Interviewer: The binder covers a patch of a UspA domain protein from Chloroflexota, made of an exposed strand with loops and a helix beside it.

The target's sequence is MLPWRREEHPTGIDKFRGILVAIGDNPMDEAVVKFACWLTKGTKTPIYAVHVIEMPWTEPVDASPDEDVSIRADKVLERAQAIADSIGARIDLDLLQARTAGTAIVDEATARDCDLIVVGLPYKRKHGEYYMGTTIPYILEHAPMKVIVLRGTQS

The starting minibinder, 71 residues long, is MPPLPTIAELAELIRADPEFFAFMREEMRRRGGAPVESLLERAYQSVSLRDAALMKEIFLEFAERRARRGR

Predicted structure:
């Protein structure tokens, strides 16, 4: 009869059409990349890992950023690629330039037909407080697809 | 060599020219770029660097095709 070695994952076979991961030069970048890769392990679900450079209205949105901003953005993408490589996963990297990061993330996820956005919210260790900023609240309020916020400690 | 248009300028050129609109829409689709309608809606607010590069390449190809037609 037929071999039983094929693994069938009712919950793992293309549960998502696409996942957008927002990375942003913060301690949660590794966790969010690994989580998305883990969530899609054994599937062909595309993972789009994006970093947003916020552009002032005094410049065209596609203007070249300052050199130091560009270098930091490149390092963010390089780290994300290295993380995916270390666990044998594929990700598709891109830079977005936008007036506001939250809007760009939601619109990019929509444009790429993603049905999940993954974002990280680091736990700020000073005073035990946490800060959500403006990006995550915007995504939670406006995204028409599923959103997962990874909240963790930076130990 | 004249500088390439910004994405906002490209959006205005596409809106003004139905032939260019059709060309950009098909070429973006073929190359796996974002839908041109989405790009036009957002041209002043955001762009991916990948999509920006595609749009500029497609603009140059369109301009070359139009020049070959002698118009």
């Amino acid at each position: 009869m037929l071999p039983w070695r094929r693994e069938e994952h009712p919950t793992g076979i293309d549960k998502f059409r696409g996942i957008l991961v927002a990375i942003g030069d913060n301690p949660m970048d590794e966790a969010v990349v690994k989580f998305a890769c883990w969530l899609t392990k054994g599937t062909k679900t595309p993972i789009y890992a994006v970093h947003v450079i916020e552009m002032p209205w005094t410049e065209p949105v596609d203007a070249s950023p300052d050199e130091d901003v560009s270098i930091r953005a490149d390092k963010v993408l390089e780290r994300a690629q290295a993380i995916a490589d270390s666990i044998g996963a594929r990700i598709d990297l891109d830079l977005l330039q936008a007036r506001t990061a939250g809007t760009a993330i939601v619109d990019e996820a929509t444009a790429r037909d993603c049905d999940l956005i993954v974002v990280g919210l680091p736990y700020k260790r000073k005073h035990g407080e946490y800060y959500m900023g403006t990006t995550i609240p915007y995504i939670l309020e406006h995204a028409p697809m599923k959103v997962i916020v990874l909240r963790g400690t930076q130990s | 060599m004249p500088p390439l248009p910004t994405i906002a300028e490209l959006a205005e050129l596409i809106r003004a020219d139905p032939e260019f609109f059709a060309f950009m829409r098909e070429e973006m689709r073929r190359r796996g770029g974002a839908p041109v309608e989405s790009l036009l809606e957002r041209a002043y607010q955001s762009v991916s660097l990948r999509d920006a590069a595609l749009m500029k390449e497609i603009f140059l190809e369109f301009a070359e095709r139009r020049a070959r037609r002698g118009r």

How does it sit?

Designer: A short binder strand pairs with the target's strand, and neighboring residues reach the loops and helix. All structures and binding outcomes here are computed, not measured.

Interviewer: The first swap is glutamine 45 to asparagine, in a binder loop. Gln45 rests against the target's Trp57 and pairs backbones with its Arg99. How would affinity compare with the start?

Designer: Predicted affinity is comparable, so the start remains the running best. The shorter side chain leaves Trp57, but the backbone bond survives and may matter more.

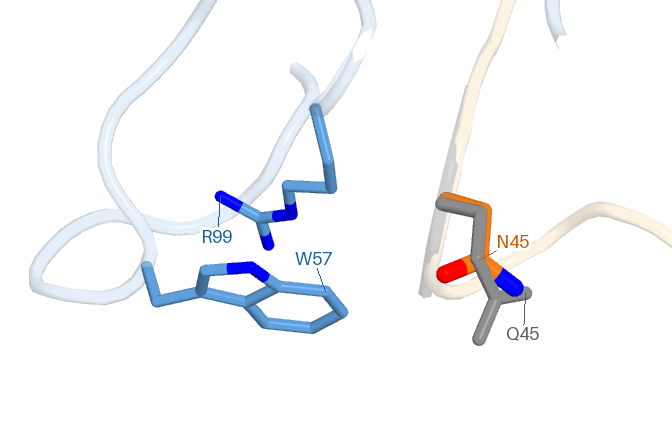
Glutamine 45 to asparagine near Trp57 and Arg99, with the old side chain gray, the new one orange and target residues blue. Each close-up shows one of several predicted models, with close polar atoms joined by dashes; the text follows the consensus of the predictions, so the two can differ.

Interviewer: How does serine 48 to threonine compare? Ser48, on the binder's strand, hydrogen-bonds to the target's Asp94.

Designer: It is predicted to outperform the start and becomes the running best. Threonine keeps the bond and also packs against Asp94. Its extra methyl probably improves the fit, and branching near the backbone suits strands.

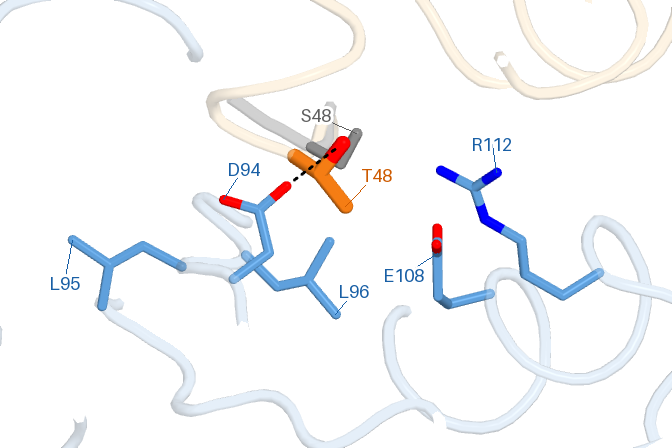
Serine 48 to threonine beside the target's Asp94 and Leu96.

Interviewer: Would threonine 48 to tyrosine, changing that same partner of Asp94, bind weaker or stronger?

Designer: Much weaker, by prediction. No reliable bound arrangement emerges. Tyrosine has a hydroxyl too, but its ring is probably too large here.

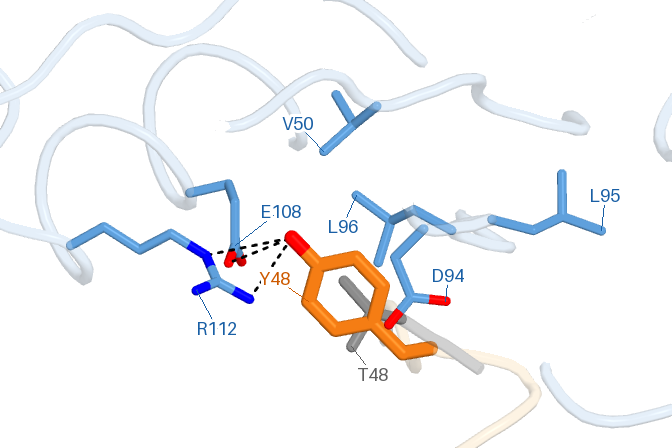
Threonine 48 to tyrosine among the target's Asp94, Leu96 and Arg112.

Interviewer: Imagine aspartate 51 to glutamate. In a binder helix, Asp51 forms a salt bridge with the target's Arg112, close to its like-charged Glu108.

Designer: Expected affinity is far lower. The bridge disappears, as does the backbone bond from the binder's Gly32 to Arg112, while Glu108 stays close. The extra carbon seems to misplace the charge.

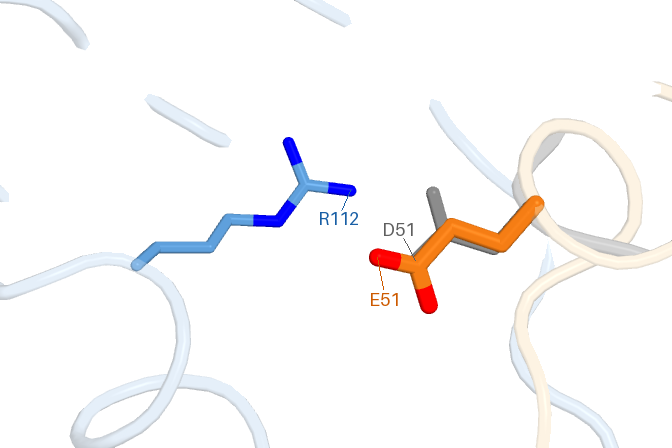
Aspartate 51 to glutamate beside the target's Arg112.

Interviewer: How does glutamine 45 to asparagine compare with Thr48 in place? Again, the glutamine touches the target's Trp57 and Arg99.

Designer: This time it beats the running best in the prediction and is kept. As before, only the backbone bond to Arg99 remains, so the contacts don't explain the gain.

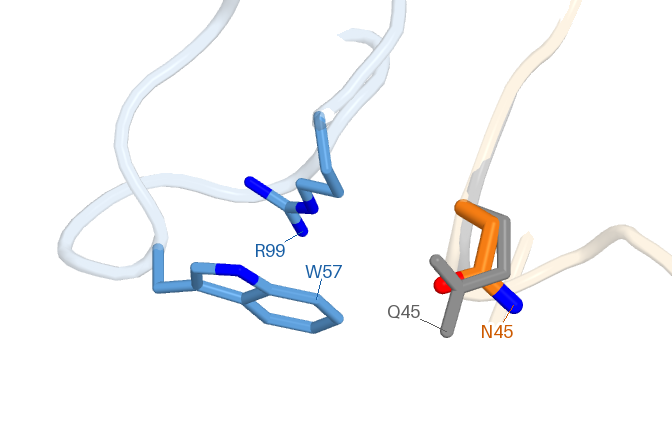
Glutamine 45 to asparagine beside the target's Trp57 and Arg99.

Interviewer: Is threonine 48 to arginine weaker or stronger? Thr48 bonds to and leans on the target's Asp94.

Designer: Weaker, the model suggests. Arginine leaves Asp94 to pack on the target's Leu96 and bridge to Glu108, but nears the positive Arg112. The binder's Arg50 trades its backbone bond to Asp94 for a salt bridge, and Asp51 loses its bridge to Arg112. That disruption probably outweighs the gains.

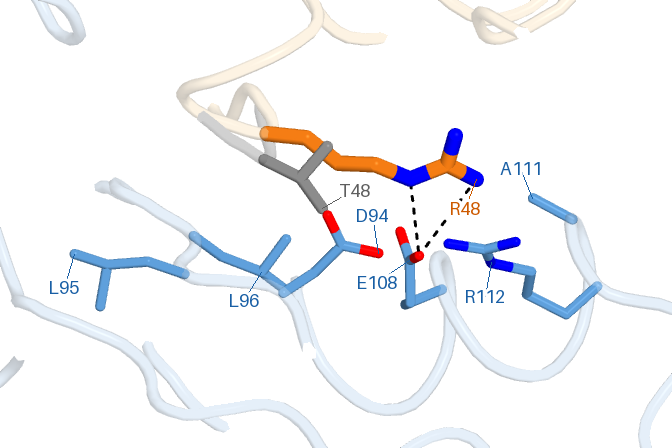
Threonine 48 to arginine among the target's Leu96, Glu108 and Arg112.

Interviewer: Suppose the only change is tyrosine 44 to phenylalanine. This binder loop residue has a backbone hydrogen bond with the target's Arg99.

Designer: Computed affinity is far lower, and the binder's placement becomes uncertain. Only a hydroxyl is removed, so it may support the loop or the interface, though the contacts don't settle how.

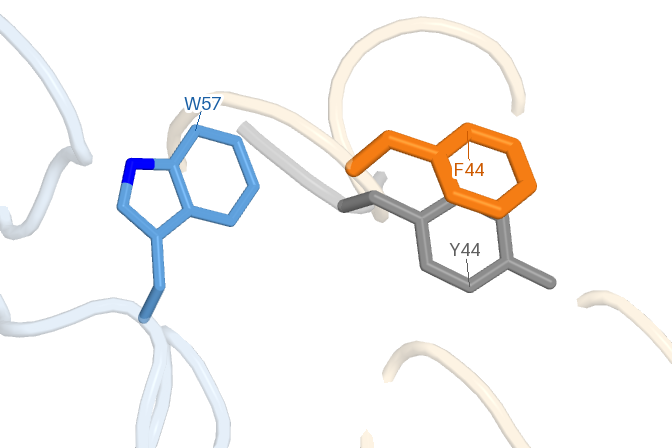
Tyrosine 44 to phenylalanine near the target's Trp57.

Interviewer: How about alanine 34 to glycine, in a binder loop that just grazes the target's Arg112?

Designer: It falls short of the running best in predicted affinity. Glycine makes no lasting target contact, and its flexibility may loosen the loop.

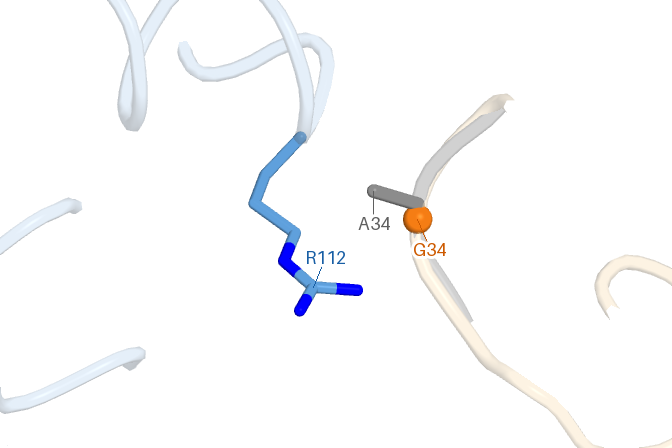
Alanine 34 to glycine near the target's Arg112.

Interviewer: Would serine 46 to aspartate weaken or strengthen binding? On the binder's strand, Ser46 nestles against the target's Ala98 and Ala104.

Designer: It is expected to weaken it greatly, and the model finds no convincing complex. A charge is probably costly to bury between those small nonpolar residues.

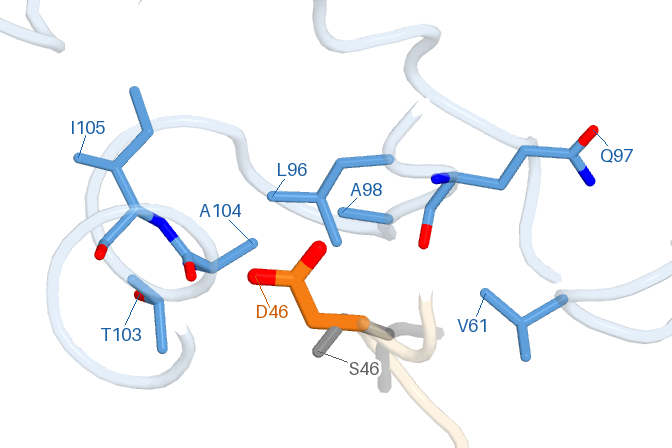
Serine 46 to aspartate, laid onto the earlier design's pose, near the target's Ala98 and Ala104.

Interviewer: Picture leucine 49 to phenylalanine. Leu49, just past the binder's strand, pairs backbones with the target's Leu95 and packs against it and Gln97.

Designer: Predicted affinity is lower. Those contacts remain, the ring reaches the target's Pro65, and the binder's Arg42 now touches the target's Glu108. The added contact doesn't help; perhaps the rigid ring fits awkwardly.

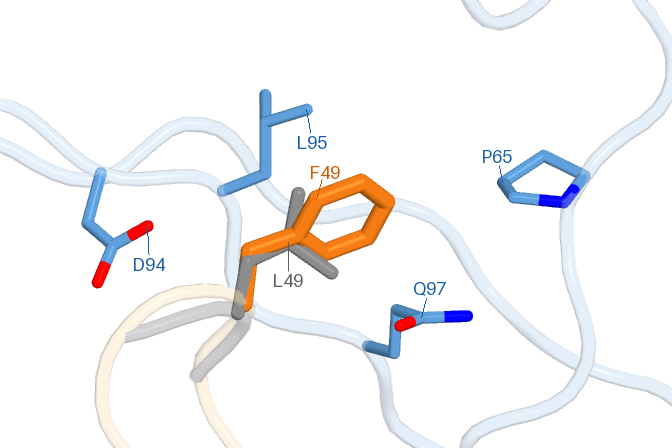
Leucine 49 to phenylalanine among the target's Pro65, Leu95 and Gln97.

Interviewer: Where does serine 38 to proline stand? Ser38, in a binder helix, only brushes the target's Ala111.

Designer: It closely matches the running best in the model and isn't kept. Proline packs against Ala111, and the binder's Arg42 against Glu108, apparently adding little.

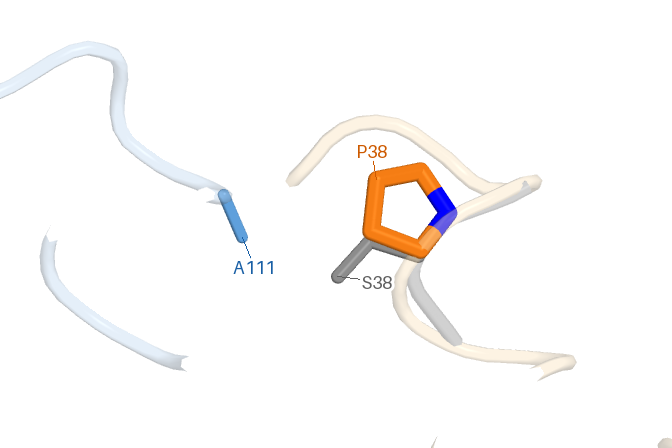
Serine 38 to proline beside the target's Ala111.

Interviewer: Weaker or stronger for valine 47 to tyrosine? Val47, mid-strand in the binder, packs on the target's Asp62 and pairs backbones with its Gln97.

Designer: Far weaker, computationally, with no dependable docking. The ring likely crowds the space between the target's loop and strand.

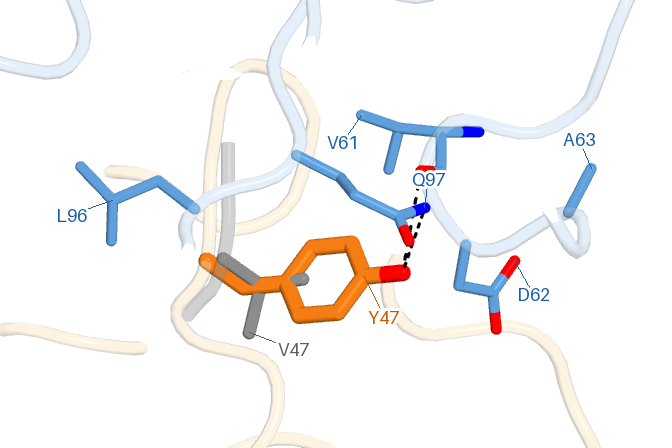
Valine 47 to tyrosine among the target's Val61, Asp62 and Gln97.

Interviewer: Consider arginine 50 to lysine. The binder's Arg50 has a backbone bond with the target's Asp94 and lies near its positive Arg112.

Designer: Expected affinity is roughly unchanged, so arginine stays. Lysine keeps the bond, packs on Asp94, bridges to the target's Asp92 and bonds to its Leu93 backbone. These contacts may gain little over contact with water.

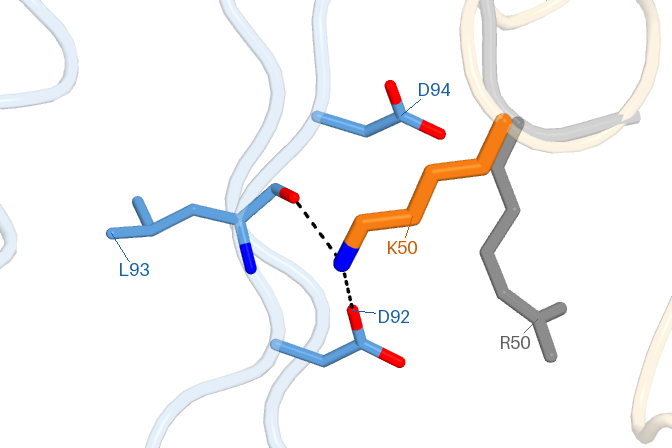
Arginine 50 to lysine beside the target's Asp92, Leu93 and Asp94.

Interviewer: How does leucine 49 to arginine compare, given Leu49's contacts with the target's Leu95 and Gln97?

Designer: It is predicted to outperform the running best, and it carries forward. Arginine gives up Gln97 but keeps both the backbone bond and the packing with Leu95. Its tip forms a salt bridge with the target's Asp74, the likely source of the gain.

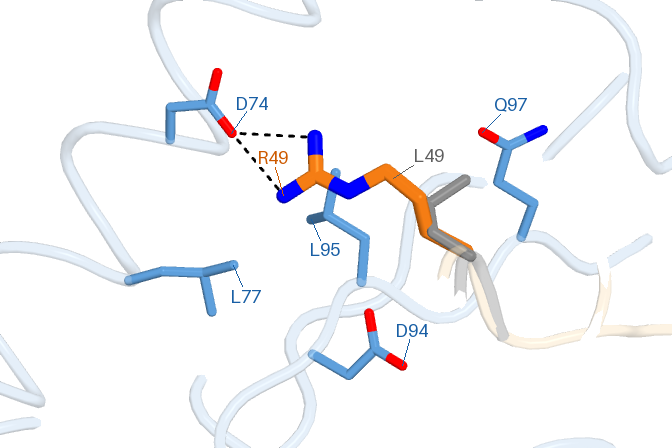
Leucine 49 to arginine among the target's Asp74, Leu95 and Gln97.

Interviewer: Would valine 47 to leucine bind weaker or stronger? Val47 still meets the target's Asp62 and Gln97.

Designer: Much weaker, by prediction. The backbone bond to Gln97 holds, but the packing on Asp62 goes. Taken with tyrosine, this suggests the site needs valine's compact shape.

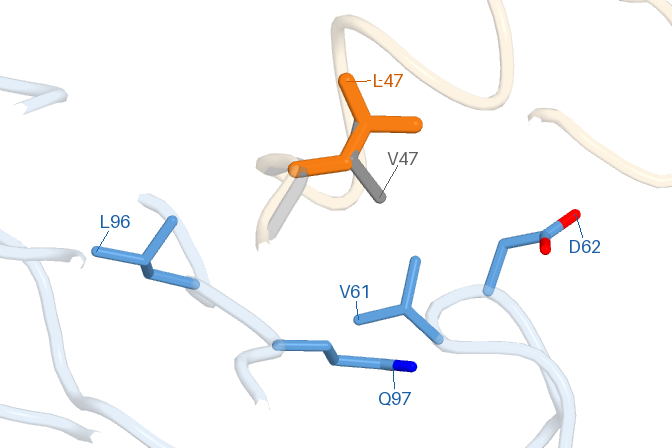
Valine 47 to leucine between the target's Asp62 and Gln97.

Interviewer: Imagine threonine 6 to asparagine, in the binder's opening loop, where Thr6 lies against the target's Pro60.

Designer: Computed affinity is comparable, and threonine stays. Asparagine touches Pro60 too, so another small polar residue seems to serve.

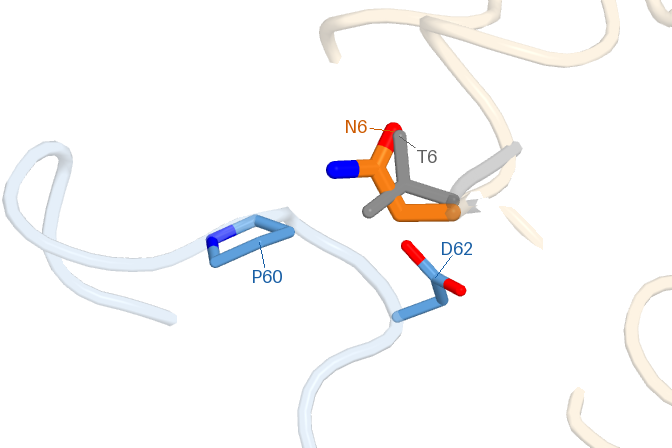
Threonine 6 to asparagine near the target's Pro60 and Asp62.

Interviewer: And how does threonine 6 to isoleucine compare at that Pro60 contact?

Designer: It falls short in the prediction, though it still packs on Pro60. Threonine and asparagine can both cap the start of a helix, and one begins at the binder's Ile7. Isoleucine cannot, which may explain the drop.

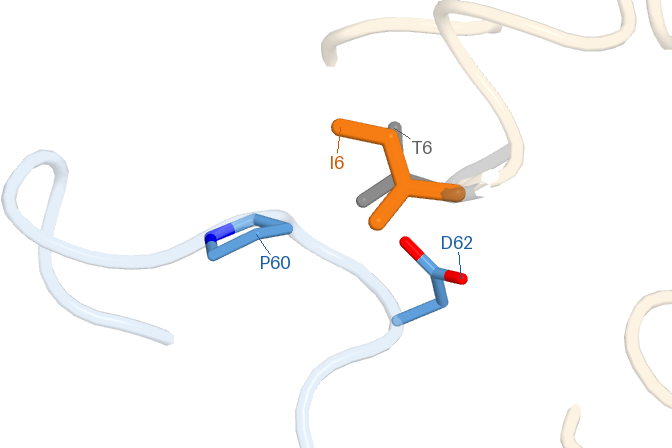
Threonine 6 to isoleucine near the target's Pro60 and Asp62.

Interviewer: Is arginine 49 to isoleucine weaker or stronger? Arg49 engages the target's Asp74 and Leu95.

Designer: Far weaker, the model indicates. Isoleucine holds Leu95 and touches Gln97, but the Asp74 bridge is gone, as is the bond from the binder's Gly32 to the target's Arg112. Leucine lacked the bridge too, so isoleucine's branching may add a penalty in this helix.

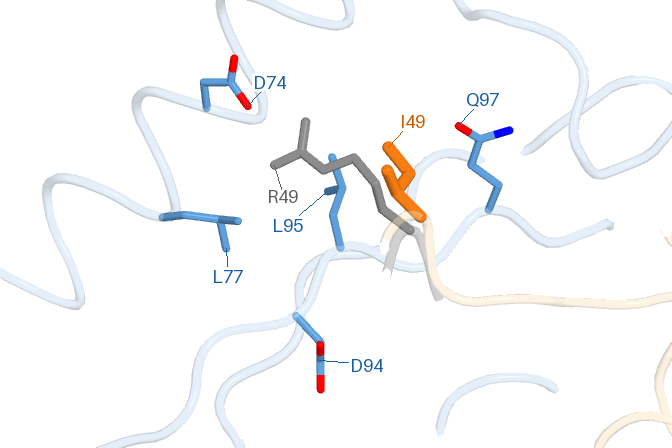
Arginine 49 to isoleucine among the target's Asp74, Leu95 and Gln97.

Interviewer: Which design is best overall?

Designer: The one combining serine 48 to threonine, glutamine 45 to asparagine and leucine 49 to arginine. It is predicted to bind far better than the start, with a confidently modelled interface.

Its sequence is MPPLPTIAELAELIRADPEFFAFMREEMRRRGGAPVESLLERAYNSVTRRDAALMKEIFLEFAERRARRGR

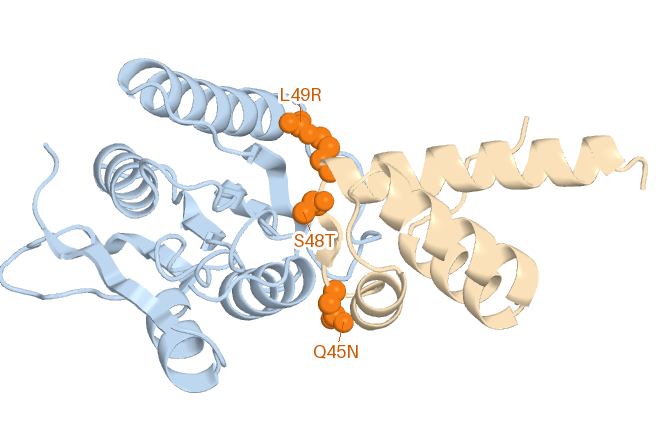
The whole final complex, with the target pale blue, the binder pale orange and side chains that differ from the start as orange spheres.

Interviewer: What does this target want from a binder?

Designer: The predictions favor backbone pairing from binder positions 45, 47 and 49 to the target's Arg99, Gln97 and Leu95. Along that stretch they favor compact side chains: asparagine at 45, at least alongside Thr48, a small uncharged serine at 46, valine at 47, and threonine at 48 bonding to the target's Asp94. They also favor charges with the right reach, Arg49 to the target's Asp74 and Asp51 to its Arg112.

They argue for keeping the binder's Tyr44, Ala34 and a small polar residue at 6, while 38 and 50 look more tolerant. They disfavor bulk at 47 or 48, a negative charge at 46, phenylalanine or isoleucine at 49, and a longer acid at 51.